Student: The target is a restriction endonuclease domain-containing protein from Alphaproteobacteria, possibly just one domain of it. The site combines a strand's exposed backbone, hydrophobic side chains and polar loops. How does a binder cover the greasy parts while satisfying the hydrogen-bonding groups?

Target sequence: MSDPVLIVEILSPSNAAETWANVWAYTTIPSVREIVVLRTVSIGAELLRRRADGSWPRTPEAIEAGNLVLESIGFQAPLAALYRTTRLAGRSGAAGG

Starting 63-residue minibinder: QSSRSKGFFIIRVNLEEEGEEGEEENREKLRLARSAAEVLLEKLPDYELVEVEDDEIPFRRLP

Backbone model:
Amino acid sequence: MSDPVLIVEILSPSNAAETWANVWAYTTIPSVREIVVLRTVSIGAELLRRRADGSWPRTPEAIEAGNLVLESIGFQAPLAALYRTTRLAGRSGAAGG
Amino acid sequence: QSSRSKGFFIIRVNLEEEGEEGEEENREKLRLARSAAEVLLEKLPDYELVEVEDDEIPFRRLP
């Protein structure tokens, strides 16, 4: 079938360890250029972007405000926009972060 | 050749634990996945969202 360039994971507190294990397994898929993990308890994302030499950073970039940029698919929008139909809409990731 | 289709991306939603806390977390995950899918597809007319097997059942099971 098709090979994805981007995988989006949804993180929840109860299975965070399994979620991150899956994320690191995705780095072995040759087609994948970016992996982003979206938090459910607050507006926030963790981004991994494959380097030009094919390797991956050991630590994701934390994004809690401003734009989310996904270069693999040419996407750019405020991170908060991804939450627009969730209970976090309009909260701007307040408190508890 | 057949690999010249539109590009695609996947949103994975791993549903876990049953019980009151697990059900709430699963609802939050599904709501976020839907919200993100709508926004991504709105801005990316050349891409398709393809949900893998693990994700498809959770979307259909929400009331």

Tutor: This one lays a strand alongside the target's and a helix across the neighbouring surface. All structures and binding effects here are computed, not measured. Each round changes the incumbent, the best binder so far.

Student: Would you keep R31Y or drop it?

Tutor: Either way, predicted binding hardly shifts, so the incumbent stays. On the binder's helix, arginine touches target T85 and T86 and hydrogen-bonds to T85's backbone. Tyrosine only grazes T86, suggesting that bond is dispensable.

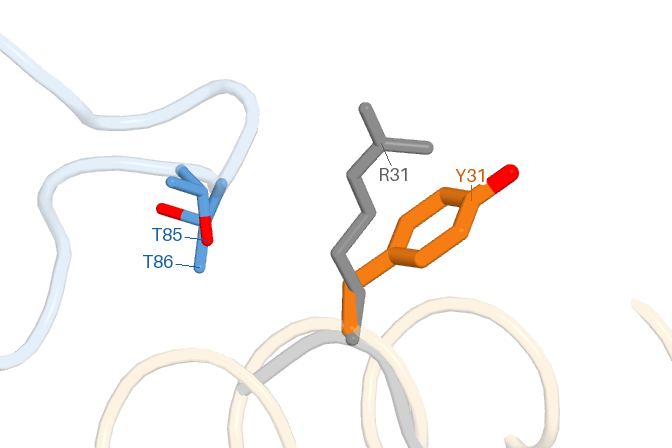
R31Y near target T85 and T86, with the old side chain gray, the new orange and target residues blue. Dashes in these pictures mark polar contacts in a single prediction; the text goes by what most predictions agree on, which may be fewer bonds.

Student: Is F8K better, worse or equivalent?

Tutor: Equivalent in the prediction. Both residues, on the binder's first strand, touch target S2 and P4 and pair with V5's backbone, which needs no aromatic ring.

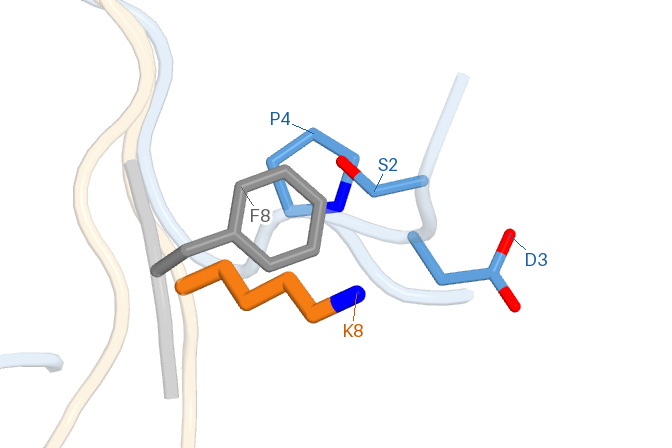
F8K beside target S2, D3 and P4.

Student: Where does R31K land relative to the incumbent?

Tutor: On par, as modelled. Lysine keeps the charge but loses the hydrogen bond and only brushes target T85 and T86, again at no apparent cost.

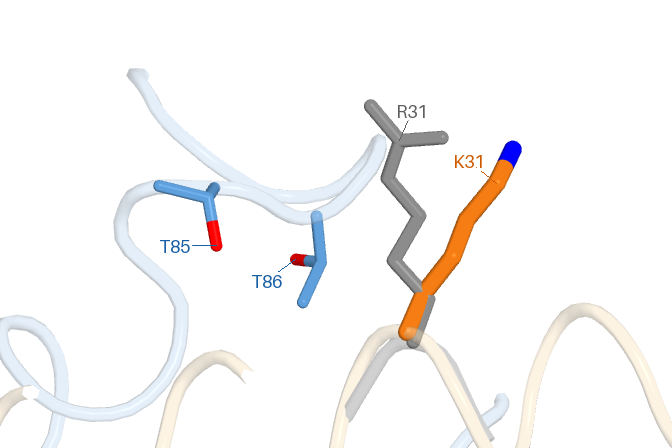
R31K beside target T85 and T86.

Student: Would I10V make binding worse or better?

Tutor: Better, by prediction, and it becomes the incumbent. Valine retains the strand's backbone bonds to target L6 and V8 and adds contact with I7. Still branched but one carbon smaller, it may fit more comfortably.

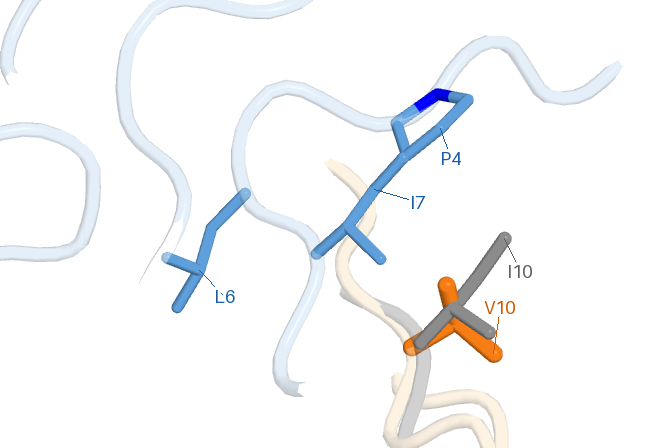
I10V beside target P4, L6 and I7.

Student: Could Y47W cost some grip?

Tutor: No, the predicted grip tightens, and we carry it forward. Both rings, on the binder's second strand, lie against target I73, and tryptophan's broader face may cover it better. Binder A36 also gains a backbone bond to target L82.

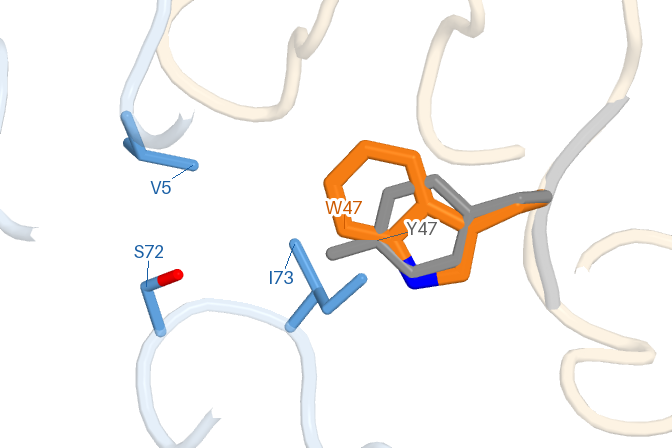
Y47W beside target V5, S72 and I73.

Student: Is binding preserved with R31E?

Tutor: Essentially preserved in the model, so arginine stays. Glutamate still touches target T86 and hydrogen-bonds to R87's backbone instead of T85's. Even charge reversal seems tolerated here.

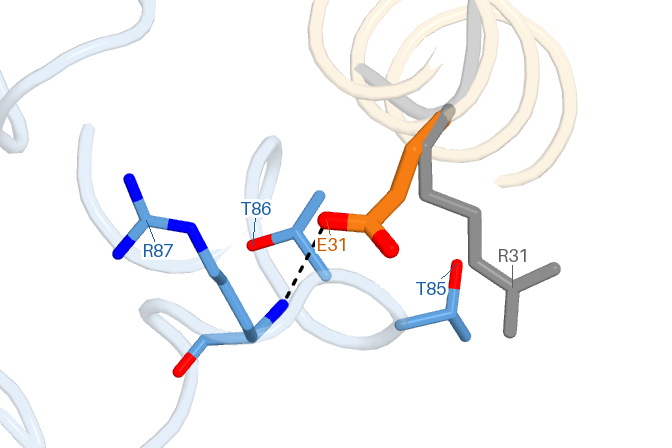
R31E beside target T85, T86 and R87.

Student: Keep L44F or drop it?

Tutor: Drop it; predicted binding suffers badly. Both residues, in the loop after the binder's helix, touch target I73 and F75. But binder F9 loses target I73, and binder V10 and R12 lose target I7. The bulkier ring may disturb how the strand sits.

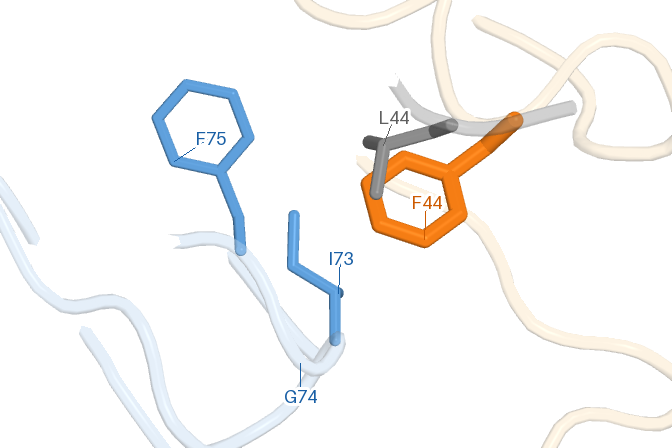
L44F beside target I73, G74 and F75.

Student: How do you rate F8I together with K29L?

Tutor: A worse binder, computationally. Isoleucine keeps phenylalanine's contacts. On the helix, leucine still touches target I10 and S12 and adds T40, but cannot make lysine's hydrogen bond to S12. Binder E25 also loses packing against target S12 and S14. This round cannot apportion the blame.

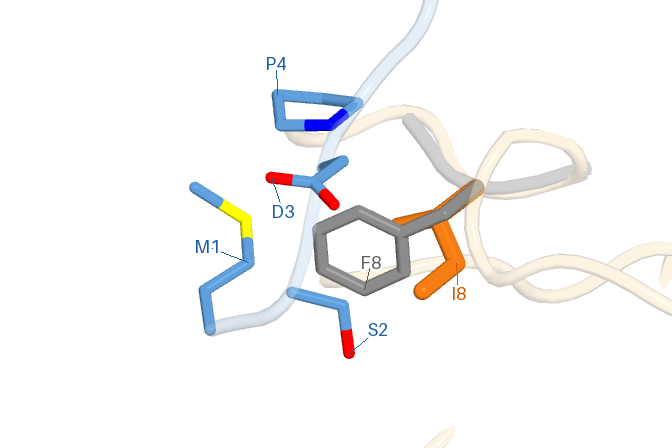
F8I beside target M1, S2, D3 and P4.

Student: Where does E25L with K43Q land?

Tutor: Level with the incumbent, by prediction. In the helix, leucine trades glutamate's hydrogen bonds to target S12 and S14 for contact with P13, while glutamine touches target F75 as lysine does. Binder E17 picks up bonds to both serines, perhaps compensating.

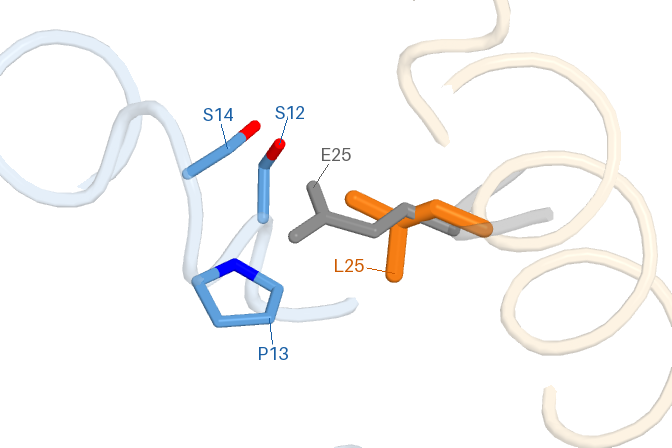
E25L beside target S12, P13 and S14.

Student: Would V39A help or hurt?

Tutor: Neither, the model says. This helix position keeps target L82 but loses R84, so valine's extra methyl groups appear to contribute little.

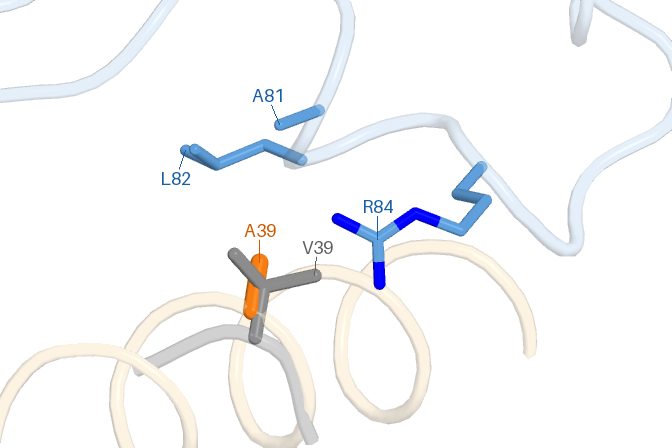
V39A beside target A81, L82 and R84.

Student: Could W47L loosen the grip?

Tutor: Yes, the computed grip loosens greatly. Leucine still reaches target I73, but the binder's first strand loses the same I73 and I7 contacts as with L44F. A broad ring may support that arrangement in a way leucine cannot.

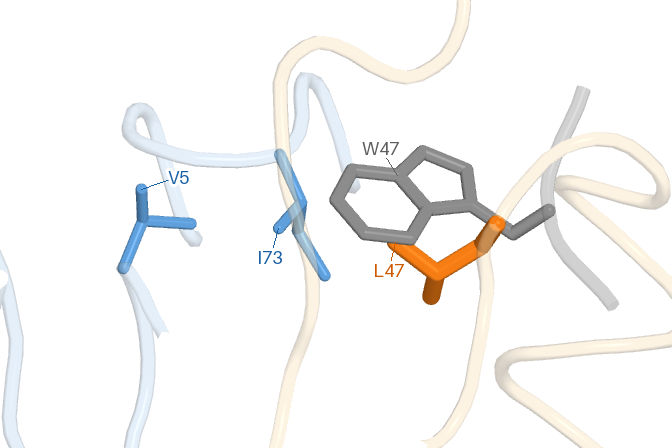
W47L beside target V5 and I73.

Student: Does binding survive F9L with E25Q?

Tutor: It is predicted to stay about the same. On the strand, leucine retains phenylalanine's hydrophobic contacts with target L6 and I73. Glutamine retains the hydrogen bonds to target S12 and S14, which need no charge.

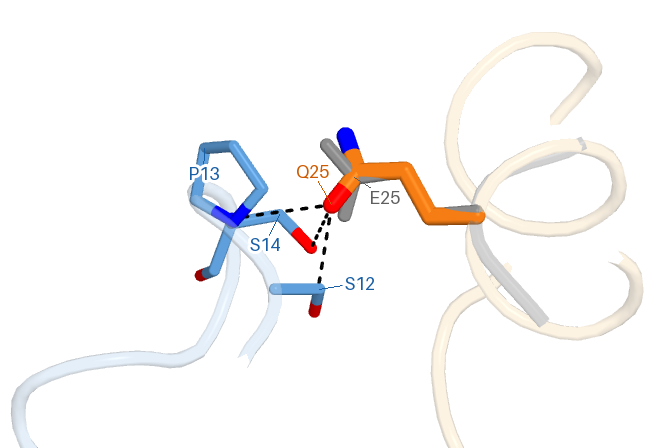
E25Q beside target S12, P13 and S14.

Student: Would you keep L40I?

Tutor: Drop it; predicted binding falls. Both helix residues touch target F75, while binder R12 loses target I7 and binder E25 loses packing against target S12. The local contact doesn't explain the decline.

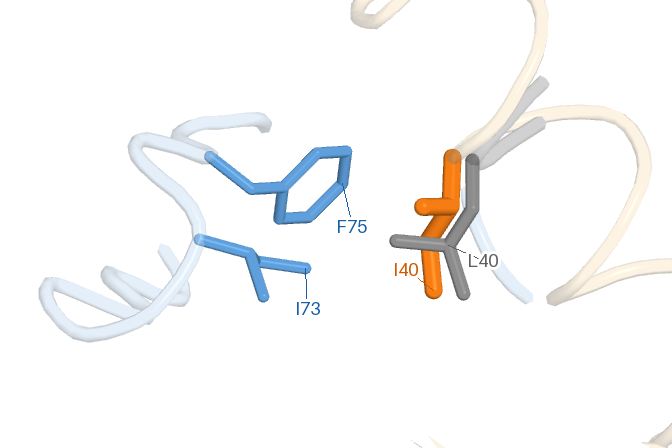
L40I beside target I73 and F75.

Student: What is your evaluation of L44K?

Tutor: Predicted to bind worse. Lysine hydrogen-bonds to the backbone of target I73 and G74 and touches G74 and F75, but gives up leucine's packing against I73. Polar bonds seem a poor exchange for that hydrophobic cover.

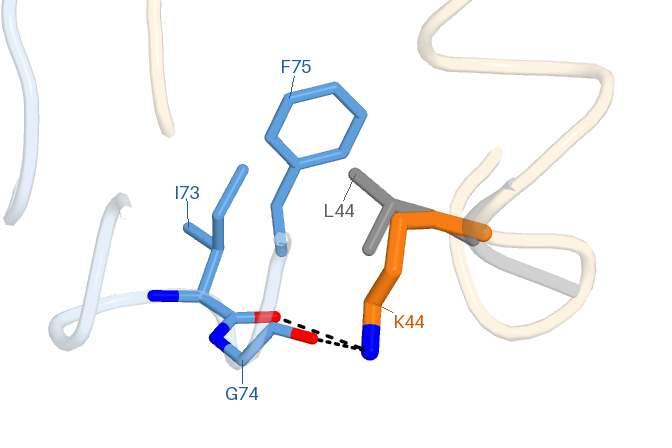
L44K beside target I73, G74 and F75.

Student: Where does L40V stand against the incumbent?

Tutor: On par in the prediction. Valine keeps the contact with target F75. It branches next to the backbone as isoleucine does, so branching alone cannot explain L40I.

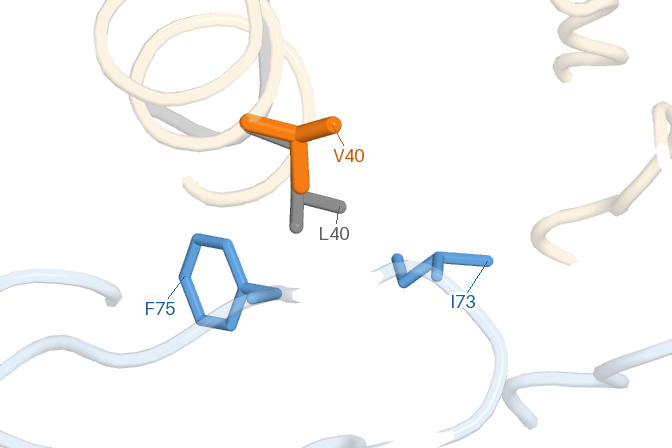
L40V beside target I73 and F75.

Student: Would V10R be worse or better?

Tutor: Worse, as modelled. Arginine keeps the backbone pairing with target L6 and V8 but loses I7. Binder R12 also loses target I7 and its backbone bond to target I10. A long, charged side chain probably fits this hydrophobic spot poorly.

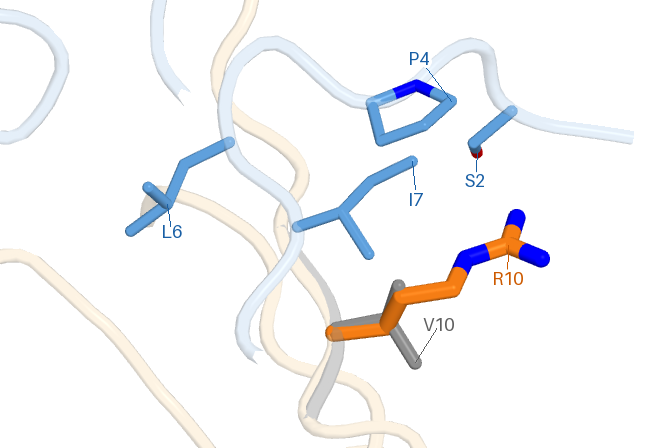
V10R beside target S2, P4, L6 and I7.

Student: Could F9Y with S35L cost some grip?

Tutor: Yes, a great deal of predicted grip. Tyrosine keeps the contacts with target L6 and I73. On the helix, serine hydrogen-bonds to the backbone of target L82, R84 and T85 and to T85's side chain, whereas leucine merely rests against L82, Y83 and T85. Losing that network is the likelier cause, though tyrosine's added hydroxyl could contribute.

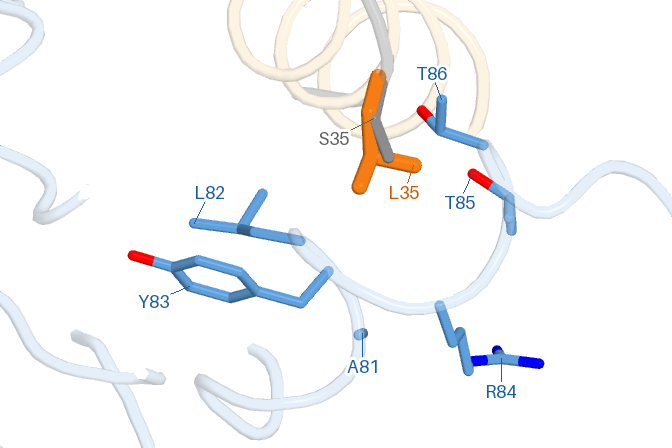
S35L beside target A81, L82, Y83, R84, T85 and T86.

Student: Is binding preserved with K29M and P58I?

Tutor: Preserved and improved, by prediction, giving a new incumbent. Flexible, uncharged methionine keeps target I10 and S12 without lysine's hydrogen bond, so losing that bond need not be harmful. Position 58, on the binder's third strand, makes no lasting target contact either way. Binder V13 gains target I10, and binder N14 bonds to target E9 and T19. Neither replacement can be credited alone.

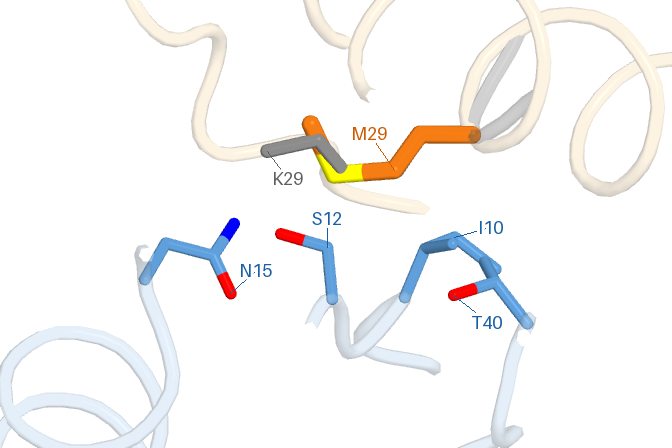
K29M beside target I10, S12, N15 and T40.

Student: Keep or drop F8I on its own?

Tutor: Either way; predicted binding barely moves, so phenylalanine stays. Isoleucine keeps target S2 and the V5 backbone bond and adds P4. That points to K29L in the earlier pair, although the incumbent has since changed.

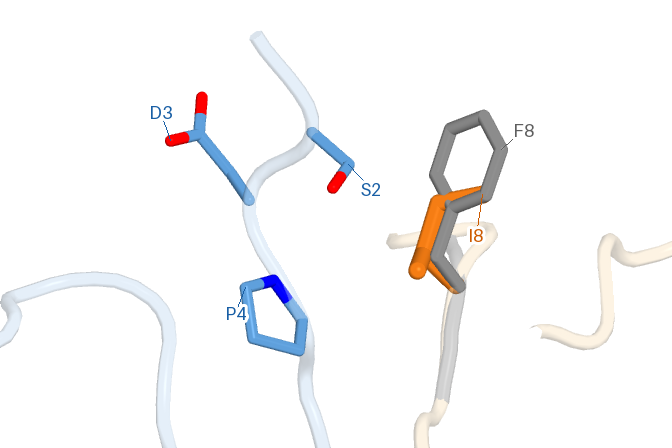
F8I beside target S2, D3 and P4.

Student: Which design is best overall?

Tutor: The one carrying I10V, K29M, Y47W and P58I, predicted to bind far better than the start.

Final sequence: QSSRSKGFFVIRVNLEEEGEEGEEENREMLRLARSAAEVLLEKLPDWELVEVEDDEIIFRRLP

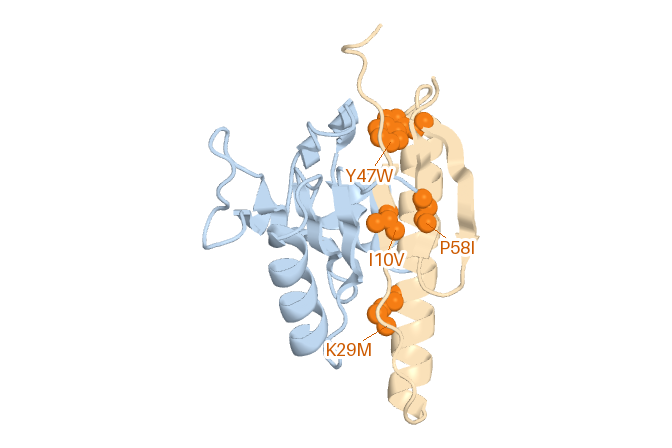
The final complex, with the target pale blue, the binder pale orange and side chains that differ from the start as orange spheres.

Student: So what does this target want?

Tutor: The predictions favor a binder strand paired with target V5, L6, V8 and I10, with compact valine at binder position 10. Around target I73 and F75, they favor tryptophan at binder 47, leucine at 44, and leucine or valine at 40. The binder's helix supplies L32 against the target's hydrophobic surface, though that position is untested. Small, polar serine at binder 35 appears to suit the backbone around target L82 to T85, and methionine at binder 29 is favored in company with isoleucine at 58.

Binder positions 8, 31 and 39 tolerate the changes tried, as do 25 and 43 in paired replacements. The predictions argue against arginine at 10, isoleucine at 40, phenylalanine or lysine at 44 and leucine at 47, and less certainly against leucine at 29 or 35.